# Fitting a minibinder to a GAF domain

A phenylalanine juts from the loop at the very start of the target, a GAF domain-containing protein from the Terrabacteria group. That loop and a neighbouring helix rich in small residues form the site for a 73-residue minibinder. Every structure and binding outcome here is a computer prediction, and none has been measured in the laboratory.

Target: MFQPFPKSKNIEDNFKLLFQAQSGLLAAEQDRLATLANMSALLNYFLDDINWVGFYLLDTNNPDTLLLGPFQGLPACTRIAIGKGVCGTAAAQNQTLNIADVHQFPGHIACDANSRSELVVPLVENHKVIGVLDIDAPITARFSAAEQTYIEEFVAKLMNQLAAENEVPA

Starting binder: RLTEAERRVLRLASYDPAEFIRSRPPTDDLLLVYFMADFLEMRAEGLGDERRAEALRRLVEEAREELERRRRQ

Folding the sequences together gives this model.
Amino acid sequence: MFQPFPKSKNIEDNFKLLFQAQSGLLAAEQDRLATLANMSALLNYFLDDINWVGFYLLDTNNPDTLLLGPFQGLPACTRIAIGKGVCGTAAAQNQTLNIADVHQFPGHIACDANSRSELVVPLVENHKVIGVLDIDAPITARFSAAEQTYIEEFVAKLMNQLAAENEVPA
Amino acid sequence: RLTEAERRVLRLASYDPAEFIRSRPPTDDLLLVYFMADFLEMRAEGLGDERRAEALRRLVEEAREELERRRRQ
């Protein structure tokens, strides 16, 4: 059973704990699906005031579509077109989108009616977007610029490990 | 990607967990070992490796106790 270490009310210290937990998971598990599943669980545990966190992955059989991957929260859209909604736009642009109010985002896809703000970070492998990390919160402006930077670092470390697994000598 | 330093810490802690804790490792190293051991314990439970799961549970408990002691300083 996961033995949760107490979270910190200090944001910087809490992200340091999250990064250590991430490193522990990466050391203990090499499978992509299992790793992404527990990465969503770690984010869900450490980040307060969110209602959804998970991955959408490029559908290799339908390259204009993101397919729902591992997540925490209520059931969500199973498919999102590249270029549509916050997730599809972040993937198309290869750019983090930090949306303070989803109701002000043209073409927002409301997979969860309780979501008010959203942070989407592209997953890049071999210089190509292969998916996104998506985090929704039920309050506006949930993710500060500093928190965006920490979450981008989280994604960078994850993607460096996943790329290394393709190069593992055995 | 895990760094070479991180991998060395994990190998040392795996070889002799009690000595690792007694060596008073830096808090960041202790946290890394704590989380890795916790995930490995869950994996051992799922595979039915009860002996390994129990040994990892003890390491998790010892690391947590030391981490909690340091927070109270």

Initially, binder helix 3 lies across the site, with its Phe39 against target Phe2, while helix 4 reaches target Phe5 and Pro6. Each step alters the best design so far, called the template, and its changes are kept only if the variant scores higher.

## Step 1

Problem: What do Glu6Lys and Met42Phe do to the starting design?

Solution: The variant underperforms in silico. Reversing the charge at binder position 6 removes a salt bridge to target Lys157. Phe42 meets target Met1 and Phe2 as methionine does, but binder Phe39 loses target Leu42. Either change could be responsible.

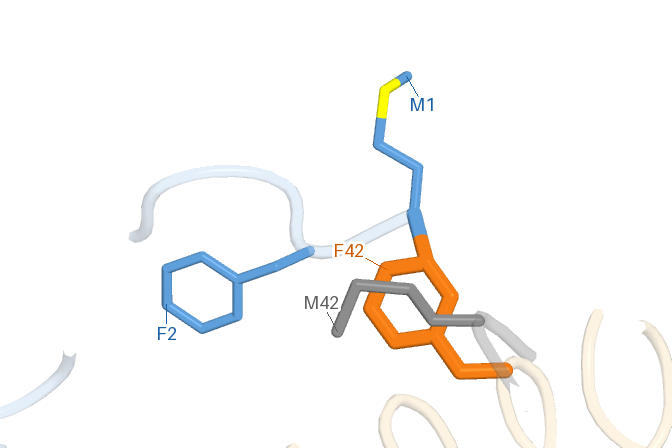
Met42Phe beside target Met1 and Phe2, with the old side chain gray, the new one orange and target residues blue. Throughout, dashed lines are the polar contacts of just the one model drawn; only those that persist from model to model count as bonds in the text.

## Step 2

Problem: How does the binder fare with Asp28Met, Phe39Gln and Arg71Lys?

Solution: It scores far below the template, with no reliable placement on the target. In the template, Asp28 makes a backbone hydrogen bond with target Gln20, Arg71 touches target Pro6, and Phe39 nestles among target Phe2, Gly24, Leu25 and Leu42. Polar glutamine probably suits that greasy hollow poorly, though its effect is not isolated.

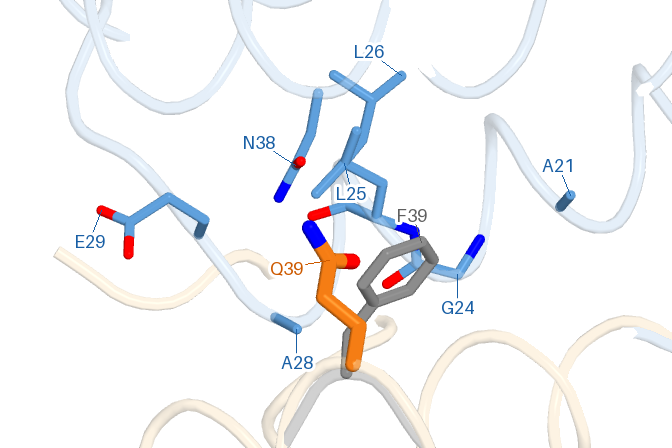
Phe39Gln, overlaid on the template's pose, near target Ala21, Gly24 and Leu25.

## Step 3

Problem: What follows from Arg1Val, Met36Tyr and Asp38Asn?

Solution: The set is predicted to be beneficial and enters the template. Binder residue 1 moves from target Ala164 to Asn160, and residue 36 shifts from target Gly24 and Ala27 to Ala27 and Ala28. Binder Asn38, whose amide can donate hydrogen bonds, keeps the bond to the backbone of target Gln3 and adds another at Met1. Any of these may contribute.

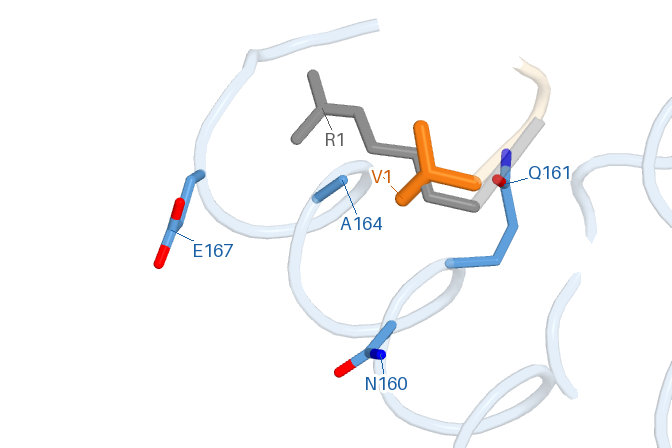
Arg1Val near target Asn160, Gln161 and Ala164.

## Step 4

Problem: What happens when Leu31Ala and Leu67Ala shorten side chains in helices 3 and 4?

Solution: The design scores below the template. Both alanines still reach target Phe5, but position 31 loses target Leu17. The leucines probably fill this nonpolar space better.

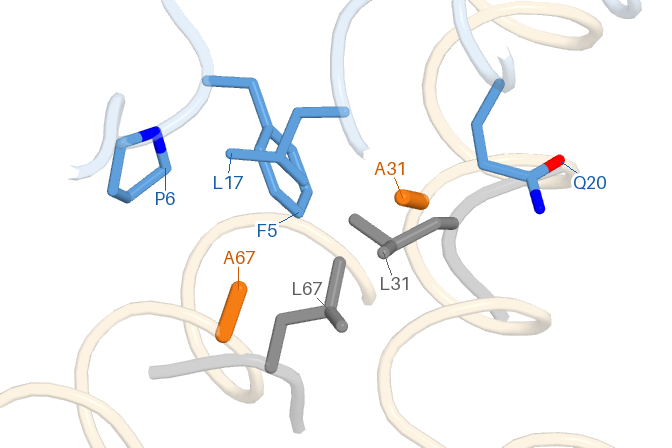
Leu31Ala and Leu67Ala with target Phe5, Pro6, Leu17 and Gln20.

## Step 5

Problem: How do Glu41Phe and Met42Ile, both in helix 3, affect the design?

Solution: It outperforms the template in silico and replaces it. Where glutamate only grazes target Met1, Phe41 rests against it, while Ile42 preserves contact with target Met1 and Phe2. A nonpolar cover may suit this greasy chain end. Binder Glu45 also regains a hydrogen bond to the backbone of target Met1.

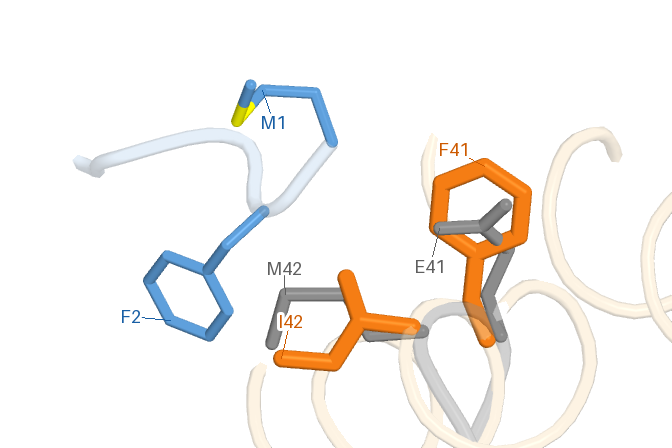
Glu41Phe and Met42Ile beside target Met1 and Phe2.

## Step 6

Problem: Where do Leu32Phe, Tyr34Phe and the reversion Tyr36Met leave the binder?

Solution: It scores above the template, so all three carry forward. Phe32 extends leucine's contact with target Ser23 to Gly24 and Ala27, and Met36 recovers target Gly24. These small residues plausibly leave room for larger partners. Phe34 stays against target Phe5, giving up tyrosine's hydrogen bond to the backbone of target Gln3.

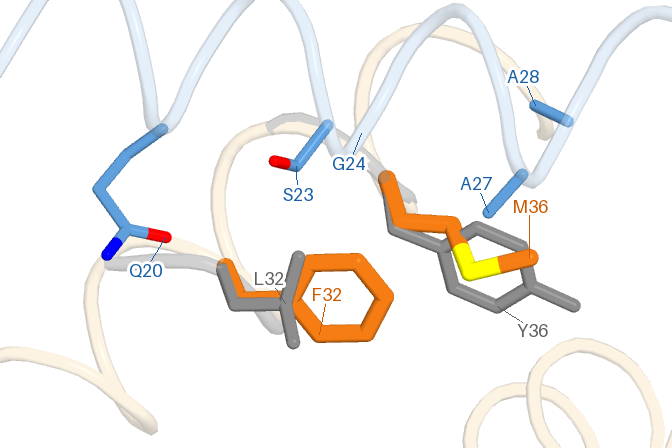
Leu32Phe and Tyr36Met along target Ser23, Gly24, Ala27 and Ala28.

## Step 7

Problem: What is the effect of Leu40Ala with Arg71Glu?

Solution: The pair is predicted to be deleterious. Ala40 hardly reaches target Ala28, which leucine covers. In helix 4, Arg71 lies against target Phe5 and hydrogen-bonds to the backbone of Pro6 and Lys7. Glutamate makes no lasting contact, perhaps because it is shorter and cannot donate those bonds.

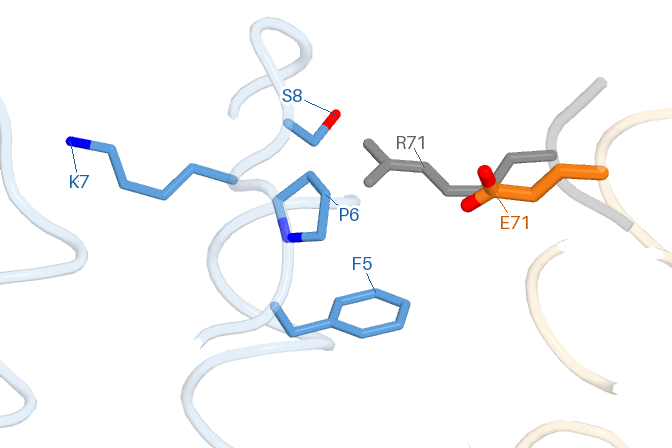
Arg71Glu near target Phe5, Pro6, Lys7 and Ser8.

## Step 8

Problem: How does a variant with Met36Ile, Glu45Gln and Arg64Met compare?

Solution: It underperforms by a wide margin in silico. Ile36 loses target Ala28, and nearby binder Phe32 loses target Gly24 and Ala27, suggesting that a branched side chain disturbs the fit. Gln45 retains the bond to the backbone of target Met1. Met64 trades a hydrogen bond with target Gln3 for contact with Phe5 and Pro6, which may also matter.

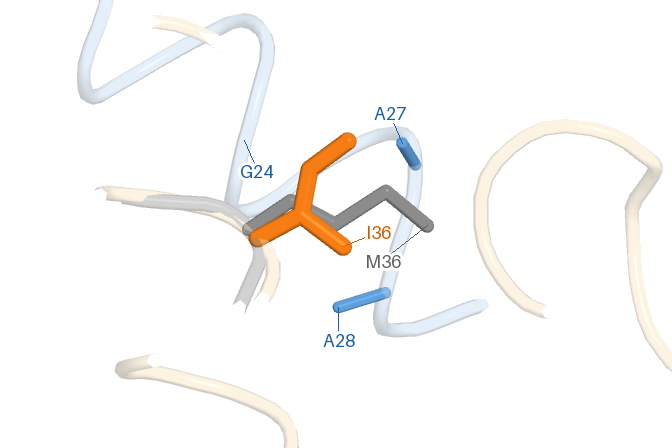
Met36Ile facing target Gly24, Ala27 and Ala28.

## Step 9

Problem: What comes of Ala5Leu and Leu31Ile?

Solution: The variant falls below the template in silico. In helix 1, Leu5 loses alanine's faint touch on target Ala27. Ile31 meets target Leu17 and Gln20 just as leucine does. Contacts elsewhere are both gained and lost, leaving no clear explanation.

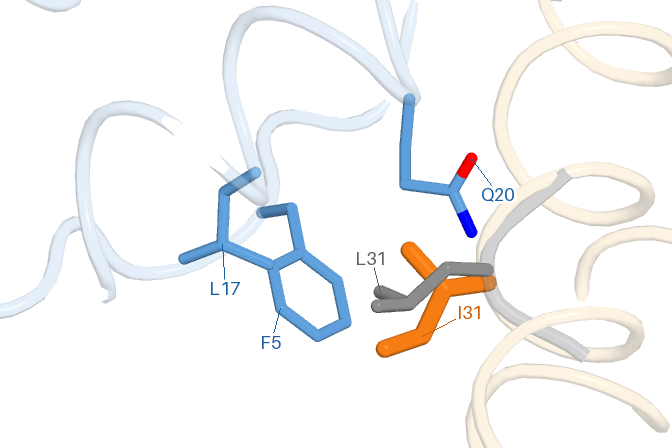
Leu31Ile with target Phe5, Leu17 and Gln20.

## Step 10

Problem: What do Phe35Val, Met36Phe and Glu68Leu do together?

Solution: They are predicted to be strongly deleterious, and the binder's position becomes uncertain. The template's Phe35 spans target Phe5, Gln20 and Ala21, a gap valine is probably too short to fill. A rigid ring replacing Met36 over target Gly24 could also interfere, while the replaced Glu68 only brushes target Phe5.

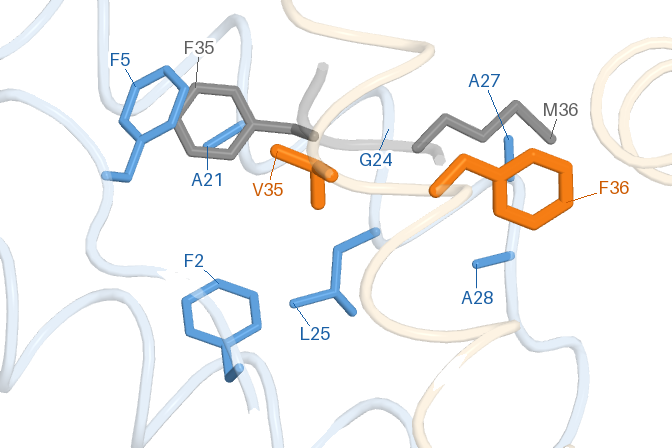
Phe35Val and Met36Phe near target Phe2, Phe5, Ala21 and Gly24.

## Step 11

Problem: How does the design respond to Phe35Tyr and Glu68Ile?

Solution: It scores higher and becomes the template. Tyr35 keeps target Gln20 and Ala21 but contacts Phe2 in place of Phe5. Meanwhile Ile68 settles against target Phe5, which glutamate scarcely reaches. The changes may complement each other by covering both target rings.

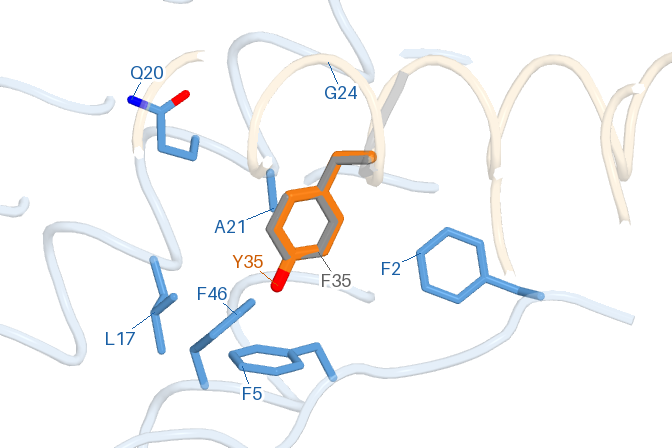
Phe35Tyr among target Phe2, Phe5, Gln20 and Ala21.

## Step 12

Problem: What results from Phe32Trp, Ile68Val and Arg71Ile?

Solution: The variant scores far below the template, and no dependable complex emerges. Tryptophan may be too bulky for Phe32's place over target Ser23, Gly24 and Ala27. Valine offers target Phe5 less surface, and the Ile71 side chain cannot make arginine's hydrogen bonds. These possible causes cannot be separated.

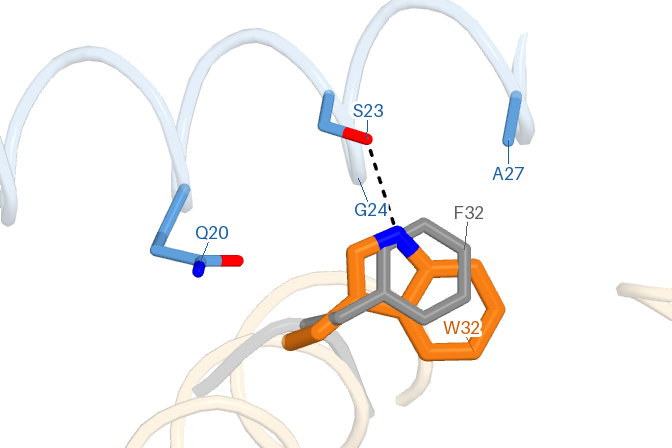
Phe32Trp beside target Gln20, Ser23, Gly24 and Ala27.

## Step 13

Problem: How do Phe39Leu, Leu40Arg and Arg71Glu fare?

Solution: The combination greatly underperforms in silico, leaving the binding geometry unresolved. It removes the ring next to target Phe2 and Leu25, puts a charge where leucine covers target Ala28, and again removes Arg71. Weaker packing and lost hydrogen bonds are both plausible causes.

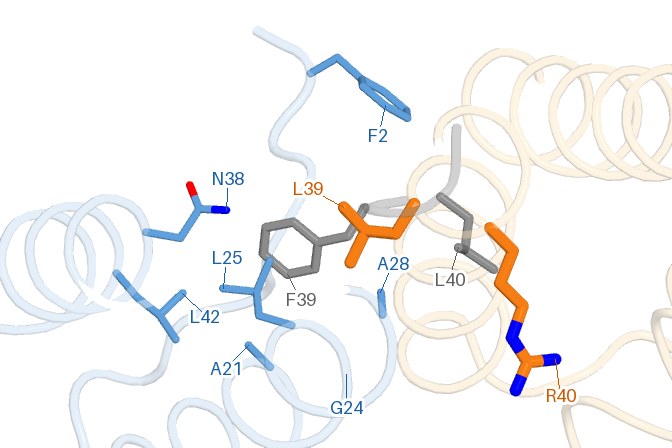
Phe39Leu and Leu40Arg near target Phe2, Leu25, Ala28 and Leu42.

## Step 14

Problem: What happens with Arg43Tyr, Glu61Asn and Arg71Phe?

Solution: The predicted effect is highly deleterious. Tyr43 lies against target Ala28 and Glu29, and Phe71 against target Phe5 and Leu17, but the arginines' hydrogen bonds to the target backbone disappear. Asn61 loses only a glancing contact with target Gln3. Aromatic packing appears to be a poor substitute for those bonds.

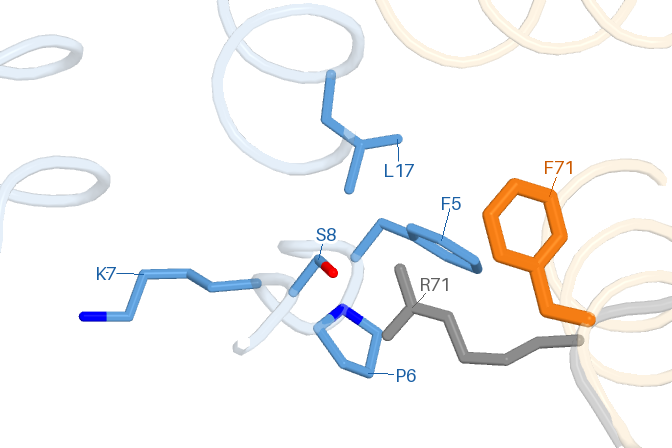
Arg71Phe with target Phe5, Pro6, Lys7 and Leu17.

## Step 15

Problem: What do the branched replacements Leu31Ile and Leu40Val bring?

Solution: The design scores far below the template. Ile31 keeps target Gln20 but loses Leu17, Val40 only skims target Ala28, and binder Met36 also loses that alanine. Branching next to the backbone may cost reach and helix stability.

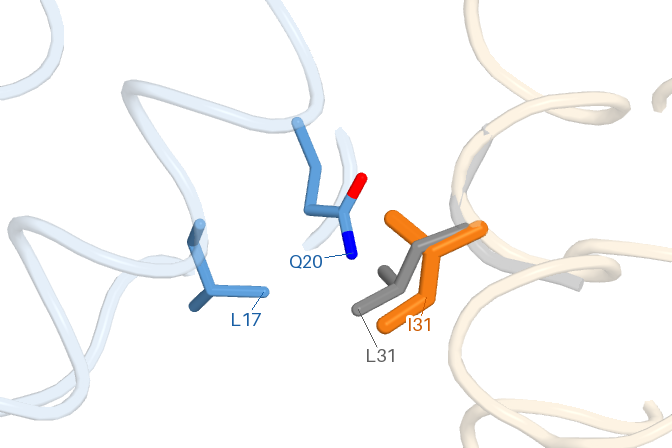
Leu31Ile beside target Leu17 and Gln20.

## Step 16

Problem: Where does a design with Phe34Leu, Arg57Gln and Arg71Ser land?

Solution: It underperforms severely in silico and cannot be placed with confidence. The template's Phe34 and Arg71 both flank target Phe5, whereas Arg57 just grazes target Gln3. Shorter side chains probably loosen the hold on the target loop.

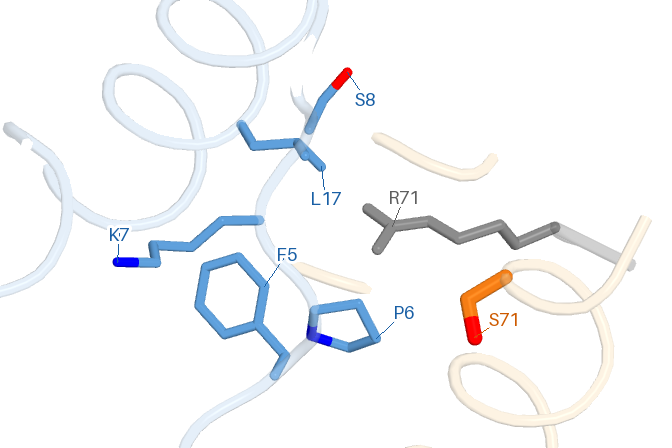
Arg71Ser near target Phe5, Pro6 and Lys7.

## Step 17

Problem: What is the outcome of Asn38Arg, Arg57Ser and Arg64Tyr?

Solution: The set is predicted to be very deleterious, with no trustworthy bound arrangement. In the template, binder Asn38 and Arg64 hydrogen-bond to the backbone of target Gln3 and Pro4, respectively. Differently shaped replacements may miss those bonds, which likely matter more than Arg57's marginal contact.

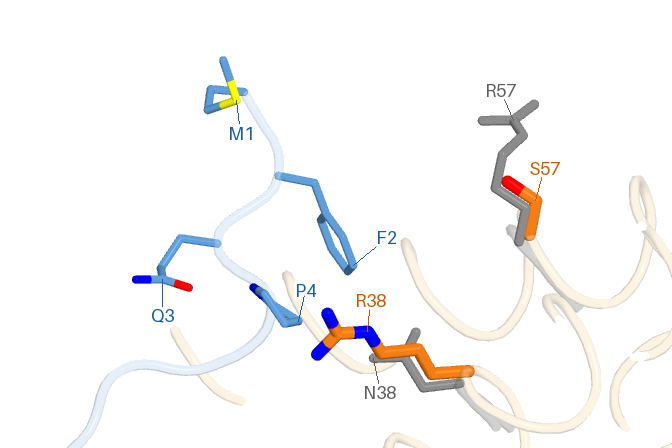
Asn38Arg and Arg57Ser alongside target Met1, Phe2, Gln3 and Pro4.

## Step 18

Problem: How does the binder do with Tyr35Ser, Leu40Val and Glu45Tyr?

Solution: It scores far below the template, and its placement is unreliable. Serine probably leaves a gap between target Phe2 and Ala21. Valine shortens the side chain facing target Ala28, and tyrosine may forfeit Glu45's bond to target Met1.

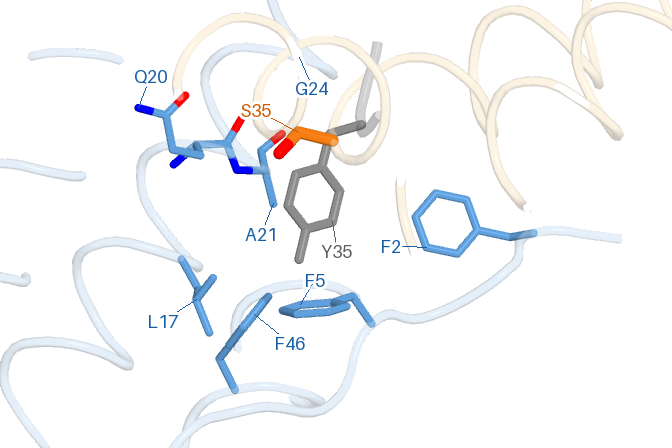
Tyr35Ser, overlaid on the template's pose, among target Phe2, Phe5, Gln20 and Ala21.

## The resulting design

The best design comes from step 11 and scores far above the start, with a confidently predicted interface. It carries Arg1Val, Leu32Phe, Tyr34Phe, Phe35Tyr, Asp38Asn, Glu41Phe, Met42Ile and Glu68Ile.

Final binder: VLTEAERRVLRLASYDPAEFIRSRPPTDDLLFVFYMANFLFIRAEGLGDERRAEALRRLVEEAREELIRRRRQ

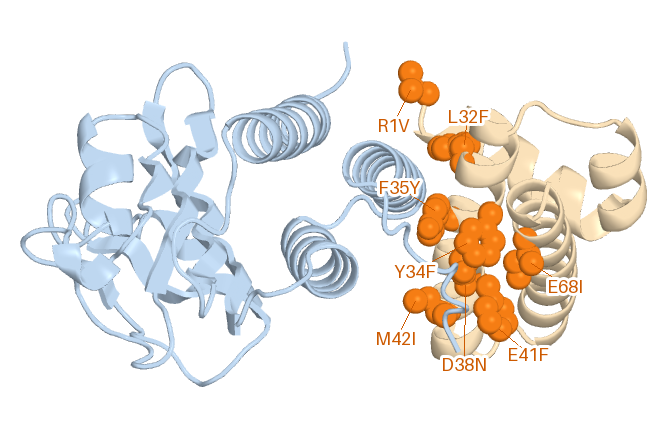
The final complex, with the target pale blue, the binder pale orange and side chains that differ from the start as orange spheres.

## What this target wants

Because every step combines changes, preferences at single positions are inferences. The predictions favor a broad, largely nonpolar face on binder helix 3. At its centre, aromatic Tyr35 and Phe39 bridge target Phe2 and the target helix. Binder Phe32 and flexible Met36 cover the small residues around target Gly24, while Leu31 and Leu40 reach target Leu17 and Ala28.

Along the target loop, the predictions favor nonpolar partners for side chains and polar partners for the backbone. Binder Phe41 and Ile42 cover target Met1, and binder Phe34, Leu67 and Ile68 surround target Phe5. Binder Asn38, Glu45, Arg64 and Arg71 hydrogen-bond to the loop's backbone, as Arg43 does at target Ala28.

The predictions disfavor designs that remove the rings at binder positions 35 or 39, swap the leucines at 31 or 40 for shorter or beta-branched residues, or give up the arginines that hold the target's backbone.